# A minibinder against a Ruminococcus Knr4/Smi1-like domain

The binder covers a largely acidic surface of a Knr4/Smi1-like domain-containing protein from Ruminococcus. The site combines a helical face, neighbouring strands, and loops rich in aspartate and glycine. Helices 2 and 3 of the 87-residue binder lie across it.

Target sequence: MKHTEEQIIAAENRLHIVIPKMYREFMLADHAMEFDDGILYDIEAIAERYVTLGFSESAPELIPIGNDNGDYELVMKSGSKTTRFGFLEQGSIGTAEPQHLQNFIKWYESGHLFSQEKKEKIDWSAKVKVVLKKCPEDKVRTIMKIRKAFQLETPAAQLLSAAENTPFVLTEKLTAIVAKKIIEQEQLQSWVEIRF

Starting binder: FEELVKEFKELLEEIAKSLTPEQREILERYMRMLDYQVAFLRFLIKRSGDVPSVLRRARKIIRKIARKVERLAGKRYRRRFRRILSR

Folding the sequences together gives this model.
Amino acid sequence: MKHTEEQIIAAENRLHIVIPKMYREFMLADHAMEFDDGILYDIEAIAERYVTLGFSESAPELIPIGNDNGDYELVMKSGSKTTRFGFLEQGSIGTAEPQHLQNFIKWYESGHLFSQEKKEKIDWSAKVKVVLKKCPEDKVRTIMKIRKAFQLETPAAQLLSAAENTPFVLTEKLTAIVAKKIIEQEQLQSWVEIRF
Amino acid sequence: FEELVKEFKELLEEIAKSLTPEQREILERYMRMLDYQVAFLRFLIKRSGDVPSVLRRARKIIRKIARKVERLAGKRYRRRFRRILSR
Repeated sequence: MKHTEEQIIAAENRLHIVIPKMYREFMLADHAMEFDDGILYDIEAIAERYVTLGFSESAPELIPIGNDNGDYELVMKSGSKTTRFGFLEQGSIGTAEPQHLQNFIKWYESGHLFSQEKKEKIDWSAKVKVVLKKCPEDKVRTIMKIRKAFQLETPAAQLLSAAENTPFVLTEKLTAIVAKKIIEQEQLQSWVEIRF
Repeated sequence: FEELVKEFKELLEEIAKSLTPEQREILERYMRMLDYQVAFLRFLIKRSGDVPSVLRRARKIIRKIARKVERLAGKRYRRRFRRILSR
């Protein structure tokens, strides 16, 4: 949906906001704005969301620019020089600050991931499931490498058979940090992952 | 679209009856989220008339809420969520 500079200015005047120059230029250019894991807003959607979600009353300095198909809005501060956005829960509009502030253009060009990483809240001391998520092409060599790396007691023949039926839990005895180190050191990312 | 939303809301209301008051309060937040998203989807339909596209987005939203409900109330309702999403 394409809009003109005049339509953007009209919305800014009606809502008493300043669309950041960077996002104005983004909306005027031909960028993809609808994705499997979220959506970015054109000026008409910004206007509807700004009023409907209560930004106009409770957090007038914040401009909604998208959502994660869930309860988080992507927001920017009103102002011509703004280049960063953050995530804000819909129930916290007017009571909380945006989280995970980051440069919008860099975020978009890196793949526009709408999922907020929960890694900062991960209990790395917690025990996790170490899972074989994919059968290796070189099954015998790779499974034996995995067995040795994780010091598994499971007989090799049993592991080779189980690899045909992924996902398969290899062990639950390790903490997240230890399991992650083993996966990285042995370069097993293609076949093994941690599940909490 | 309206049938999908109605069916999903009815399931959430049924699930609410089996929850503790604490869990029910959390589910009510998920239902408010659904209401805000539905309002946006209705706006998109009025603007473009592209019901199939909006329906695809509605399914993504419902899938996300269903995941939250499974974390809250367990996996008893997984088959019913899958049936709603298969429409």

All complexes described here are models, and all binding outcomes are predicted from them rather than measured. Each variant is compared with its parent, the best design up to that point.

## The acidic patches and the groups between them

The first variant combines R47Q and R57I. Binder Arg47, on helix 2, forms salt bridges with target Asp42 and Glu44 and touches Met1. Binder Arg57, on helix 3, rests on target Ile39 and hydrogen-bonds to Asn69 and the backbone of Phe35 and Gly38. The pair is predicted to be very harmful. Gln47 only grazes its neighbours, and Ile57 lies against target Glu34. Lost charge pairing and lost hydrogen bonds are both plausible causes.

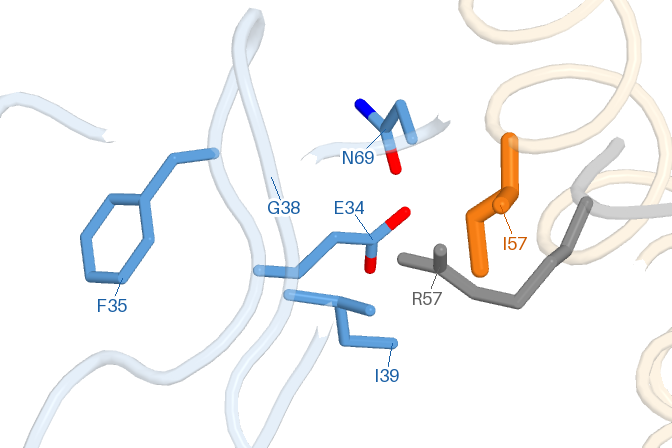
R57I near target Glu34, Phe35, Gly38, Ile39 and Asn69, with the old side chain gray, the new one orange and target residues blue. Here and below, any dashes link polar atoms that lie close in one sampled model; only those that persist from model to model count as bonds in the text.

K64V and K68G replace two lysines on helix 3. Binder Lys64 engages both the charge and the backbone of target Asp68 and touches Gly70, while binder Lys68 just reaches target Asp71. Together the changes are predicted to be strongly harmful. Val64 scarcely meets target Asn69, and Gly68 makes no lasting contact. New contacts with target Trp124, Ser125 and Lys181 suggest an altered arrangement, and glycine may also weaken the helix.

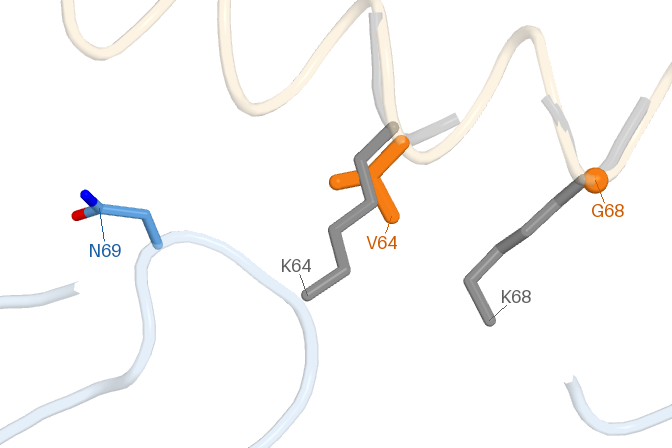
K64V and K68G near target Asn69, with the parent laid onto the new pose.

Q37Y and F40E fall in the middle of the interface. Binder Gln37 hydrogen-bonds to target Asn67 and the Gly70 backbone and touches Asn69. Binder Phe40 nestles among target Ile39, Tyr41, Ala45 and Arg49. This variant is predicted to be very harmful, and the binder can no longer be placed reliably. A carboxylate probably suits that partly hydrophobic patch poorly, and tyrosine may not fit where glutamine does, but the effects cannot be separated.

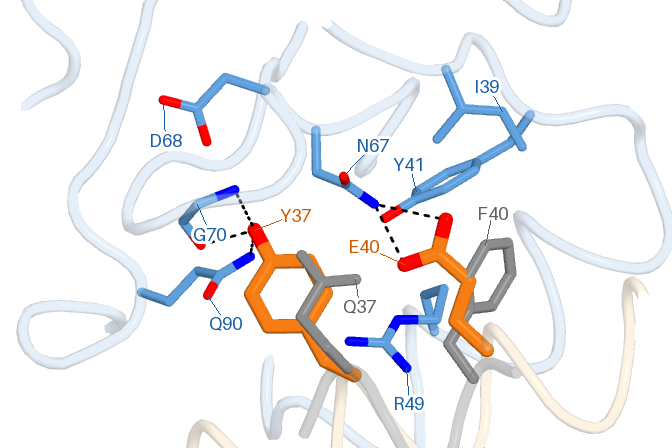
Q37Y and F40E among target residues including Ile39, Tyr41, Arg49, Asn67 and Gly70.

R57Q changes only the binder arginine that reaches target Phe35, Gly38, Ile39 and Asn69. It is predicted to be severely harmful. Gln57 keeps the hydrogen bond to Asn69 but loses the other contacts. As with isoleucine, the shorter, neutral side chain seems unable to span this acidic stretch of the target.

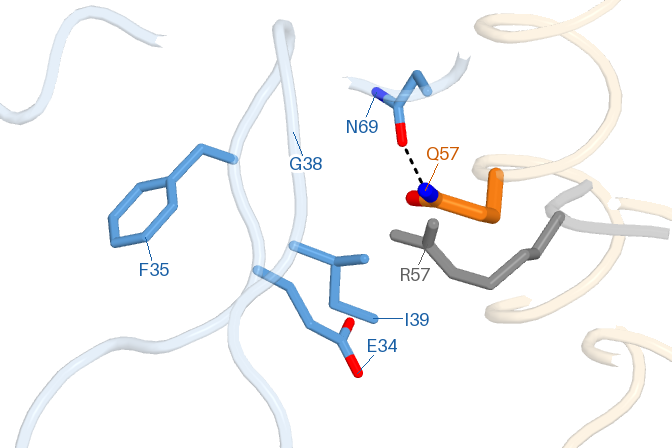
R57Q beside target Glu34, Phe35, Gly38, Ile39 and Asn69.

## The target helix and the loop around Gly70

F43G removes the binder's helix 2 ring that covers target Glu44, Ala45 and Glu48. The change is predicted to be very harmful, and no dependable bound arrangement emerges. Loss of packing against the target helix is a likely cause, perhaps compounded by glycine's flexibility.

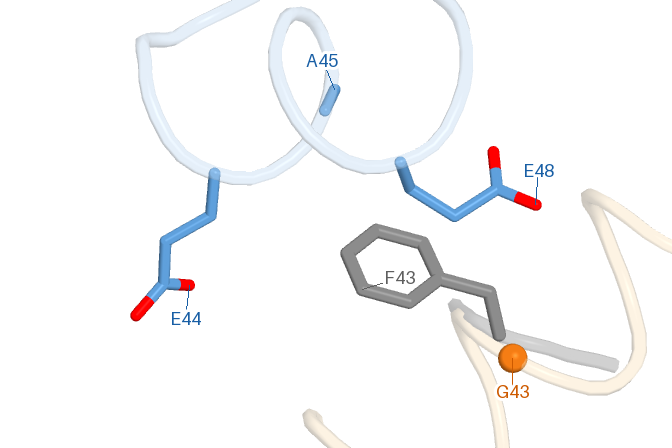
F43G laid onto the parent's pose, beside target Glu44, Ala45 and Glu48.

With the starting design still the parent, M33A shortens a binder side chain on helix 2 that presses against target Gly70 and Asp71. This is predicted to be very helpful, and the variant becomes the parent. Ala33 sits against target Asp71 and Gln90. Binder Tyr30 now reaches target Asp71, and binder Arg32 bonds to the backbone of target Gly91. Binder Arg57 trades its bond to target Phe35 for a salt bridge with Glu34. Methionine may have crowded the loop, keeping neighbouring side chains from settling.

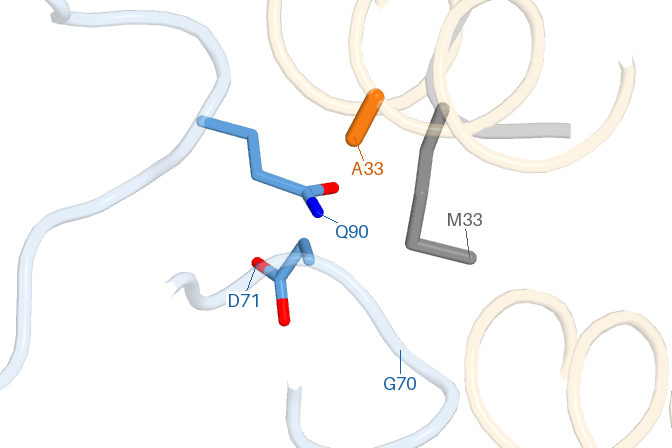
M33A next to target Gly70, Asp71 and Gln90.

I61Q puts an amide on helix 3 where binder Ile61 leans on target Asn69. The change is predicted to be harmful. Gln61 touches target Asn69 and Gly70 and hydrogen-bonds to the backbone of each, but binder Tyr30 and Lys64 lose their packing against the same loop. The added bonds may not repay that loss and the cost of drawing an amide out of water.

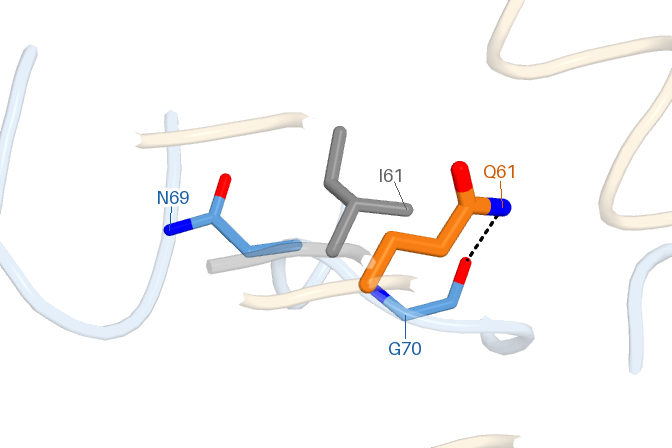
I61Q against target Asn69 and Gly70.

F43L swaps the binder's ring over target Glu44, Ala45 and Glu48 for a smaller aliphatic group. It is predicted to be harmful. Leu43 still meets Ala45 and Glu48 but not Glu44, suggesting that the area covered matters as well as hydrophobicity.

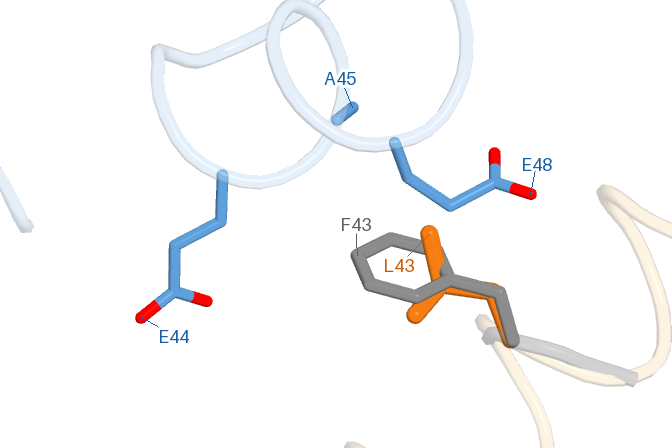
F43L facing target Glu44, Ala45 and Glu48.

## The charged rim

Y36D and K64E introduce two acids. Binder Tyr36 lies against target Leu53 and Gln90, with its backbone bonded to Arg49, and binder Lys64 pairs with target Asp68. The combination is predicted to be harmless, though with no gain, so the parent stays. Asp36 keeps the backbone bond and the Leu53 contact. Glu64 touches target Asn69, close to the like charge of Asp68. A new salt bridge from binder Arg29 to target Asp71 may offset the losses.

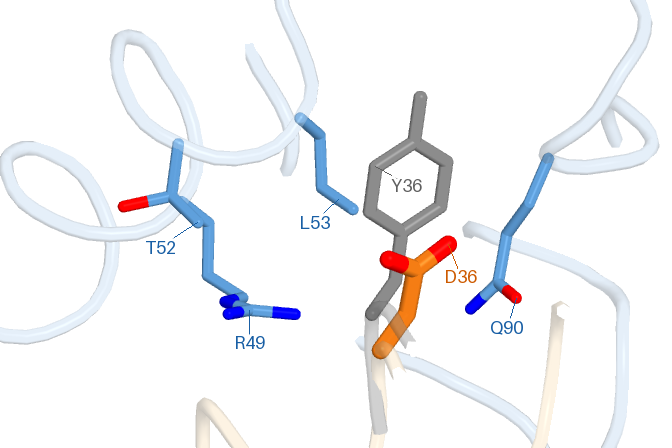
Y36D near target Arg49, Thr52, Leu53 and Gln90.

R32E and R47G replace two arginines on binder helix 2. The first bonds to the backbone of target Gly91, and the second pairs with target Asp42 and Glu44. The result is predicted to be very harmful. Glu32 has no stable partner, and the Gly47 backbone bonds to target Gln151, outside the usual site. Lost salt bridges, added negative charge and a more flexible helix could all contribute.

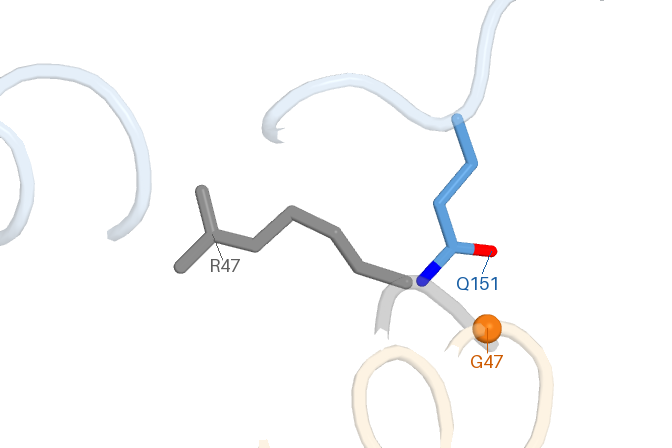
R47G and target Gln151, with the parent laid onto the new pose.

K60V and K68E alter binder lysines that, in this parent, form salt bridges with target Asp36 and Asp71, respectively. The pair is predicted to be harmless, and is not carried forward. Val60 only brushes target Asp36 and Asn69, and Glu68 holds no contact. Those bridges appear dispensable, although new contacts from binder Glu22 and Gln23 around target Ile177 may compensate.

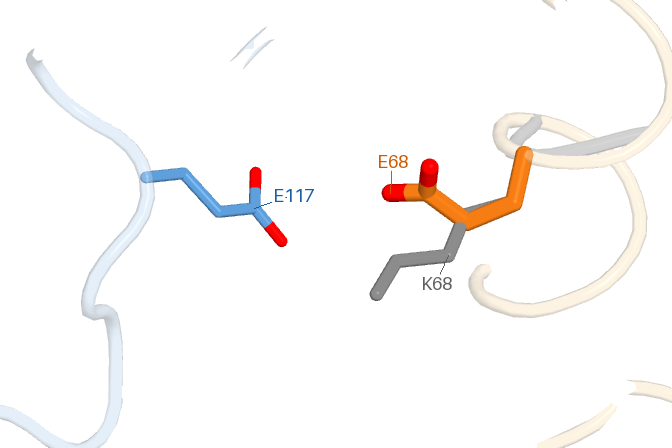
K68E and target Glu117, with the parent superimposed on the new pose.

R47Y and K68R change the binder's partner for target Asp42 and Glu44 and its partner for target Asp71. This variant is predicted to be harmful. Arg68 preserves the bridge to Asp71, whereas Tyr47 offers only packing and a hydrogen bond to Glu44. The contacts point to position 47 as the likelier cause.

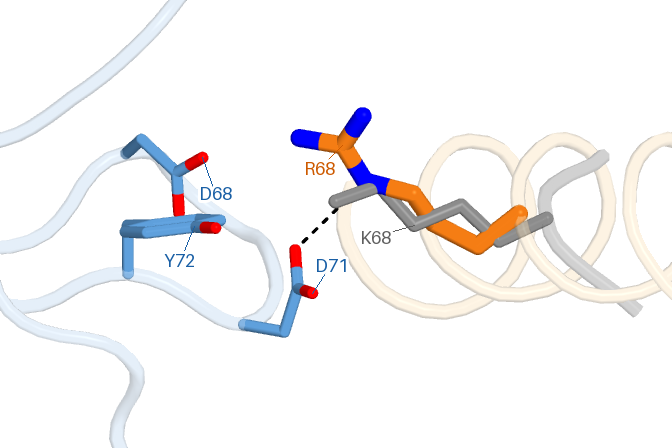
K68R beside target Asp68, Asp71 and Tyr72.

R47F alone replaces the binder arginine paired with target Asp42 and Glu44. It is predicted to be harmful. Phe47 finds no steady hold on the target. Every variant lacking this arginine fares worse, which supports a need for positive charge here.

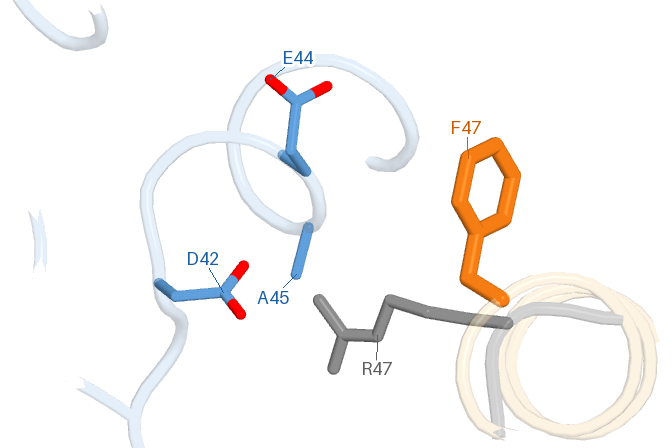
R47F near target Asp42, Glu44 and Ala45.

## Along binder helix 2

R32Q neutralizes the binder residue that touches target Gly91 and bonds to its backbone. The change is predicted to be harmless, and the parent is retained. Gln32 hardly reaches Gly91, so that hydrogen bond probably contributes little.

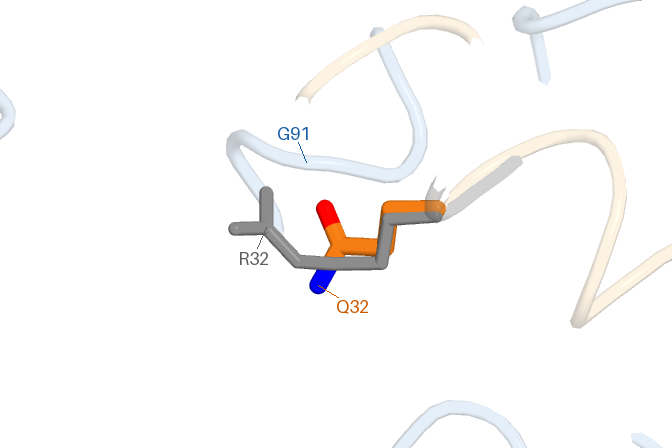
R32Q by target Gly91, with the parent laid onto the new pose.

F1M and F43W come together. Binder Phe1, in a terminal loop, has no regular contact with the target, while binder Phe43 covers target Glu44, Ala45 and Glu48. The pair is predicted to be helpful and is kept. The binder's Met1 also stays free of the target, and Trp43 covers the same residues as before. Its broader ring is the likelier source of the gain, in keeping with the glycine and leucine results, but no variant isolates it.

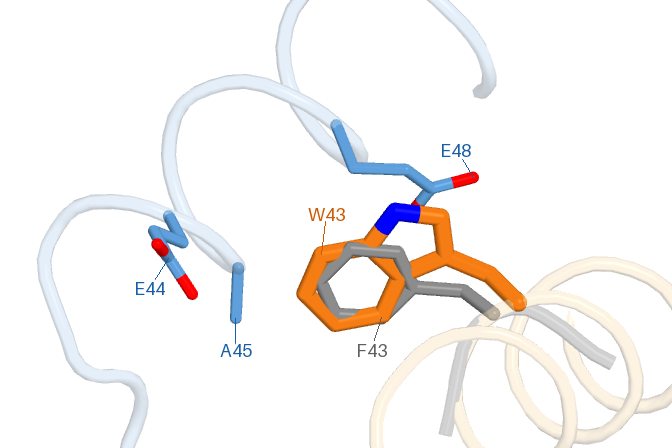
F43W over target Glu44, Ala45 and Glu48.

## The whole interface

The best design carries F1M, M33A and F43W. Its interface is modelled with confidence, and its predicted binding is far better than that of the start.

Final binder: MEELVKEFKELLEEIAKSLTPEQREILERYMRALDYQVAFLRWLIKRSGDVPSVLRRARKIIRKIARKVERLAGKRYRRRFRRILSR

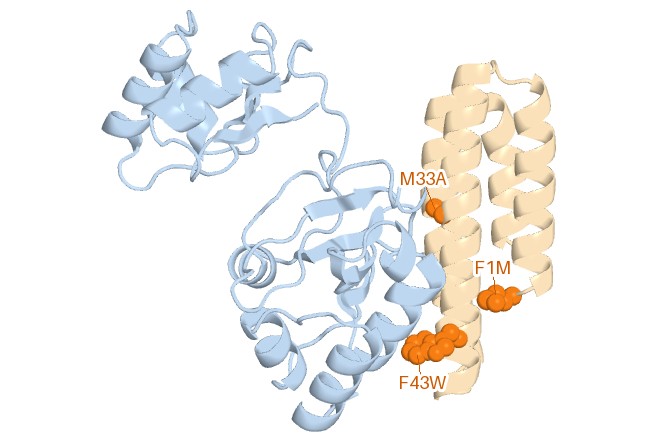
The final complex, with the target pale blue, the binder pale orange and side chains that differ from the start as orange spheres.

On binder helix 2, the predictions favor a small residue at 33, a large aromatic at 43, and arginine at 47 facing target Asp42 and Glu44. Binder Gln37 and Phe40 look worth keeping for hydrogen bonding and packing, though they were only changed together. On helix 3, the predictions favor arginine at 57 and hydrophobic isoleucine over glutamine at 61.

Binder positions 32, 36, 60, 64 and 68 tolerate some replacements, mostly assessed in pairs. The things to avoid are bulk against the target's Gly70 loop at position 33, smaller side chains at 43, neutral replacements for Arg47 or Arg57, and probably glycine within the contacting helices.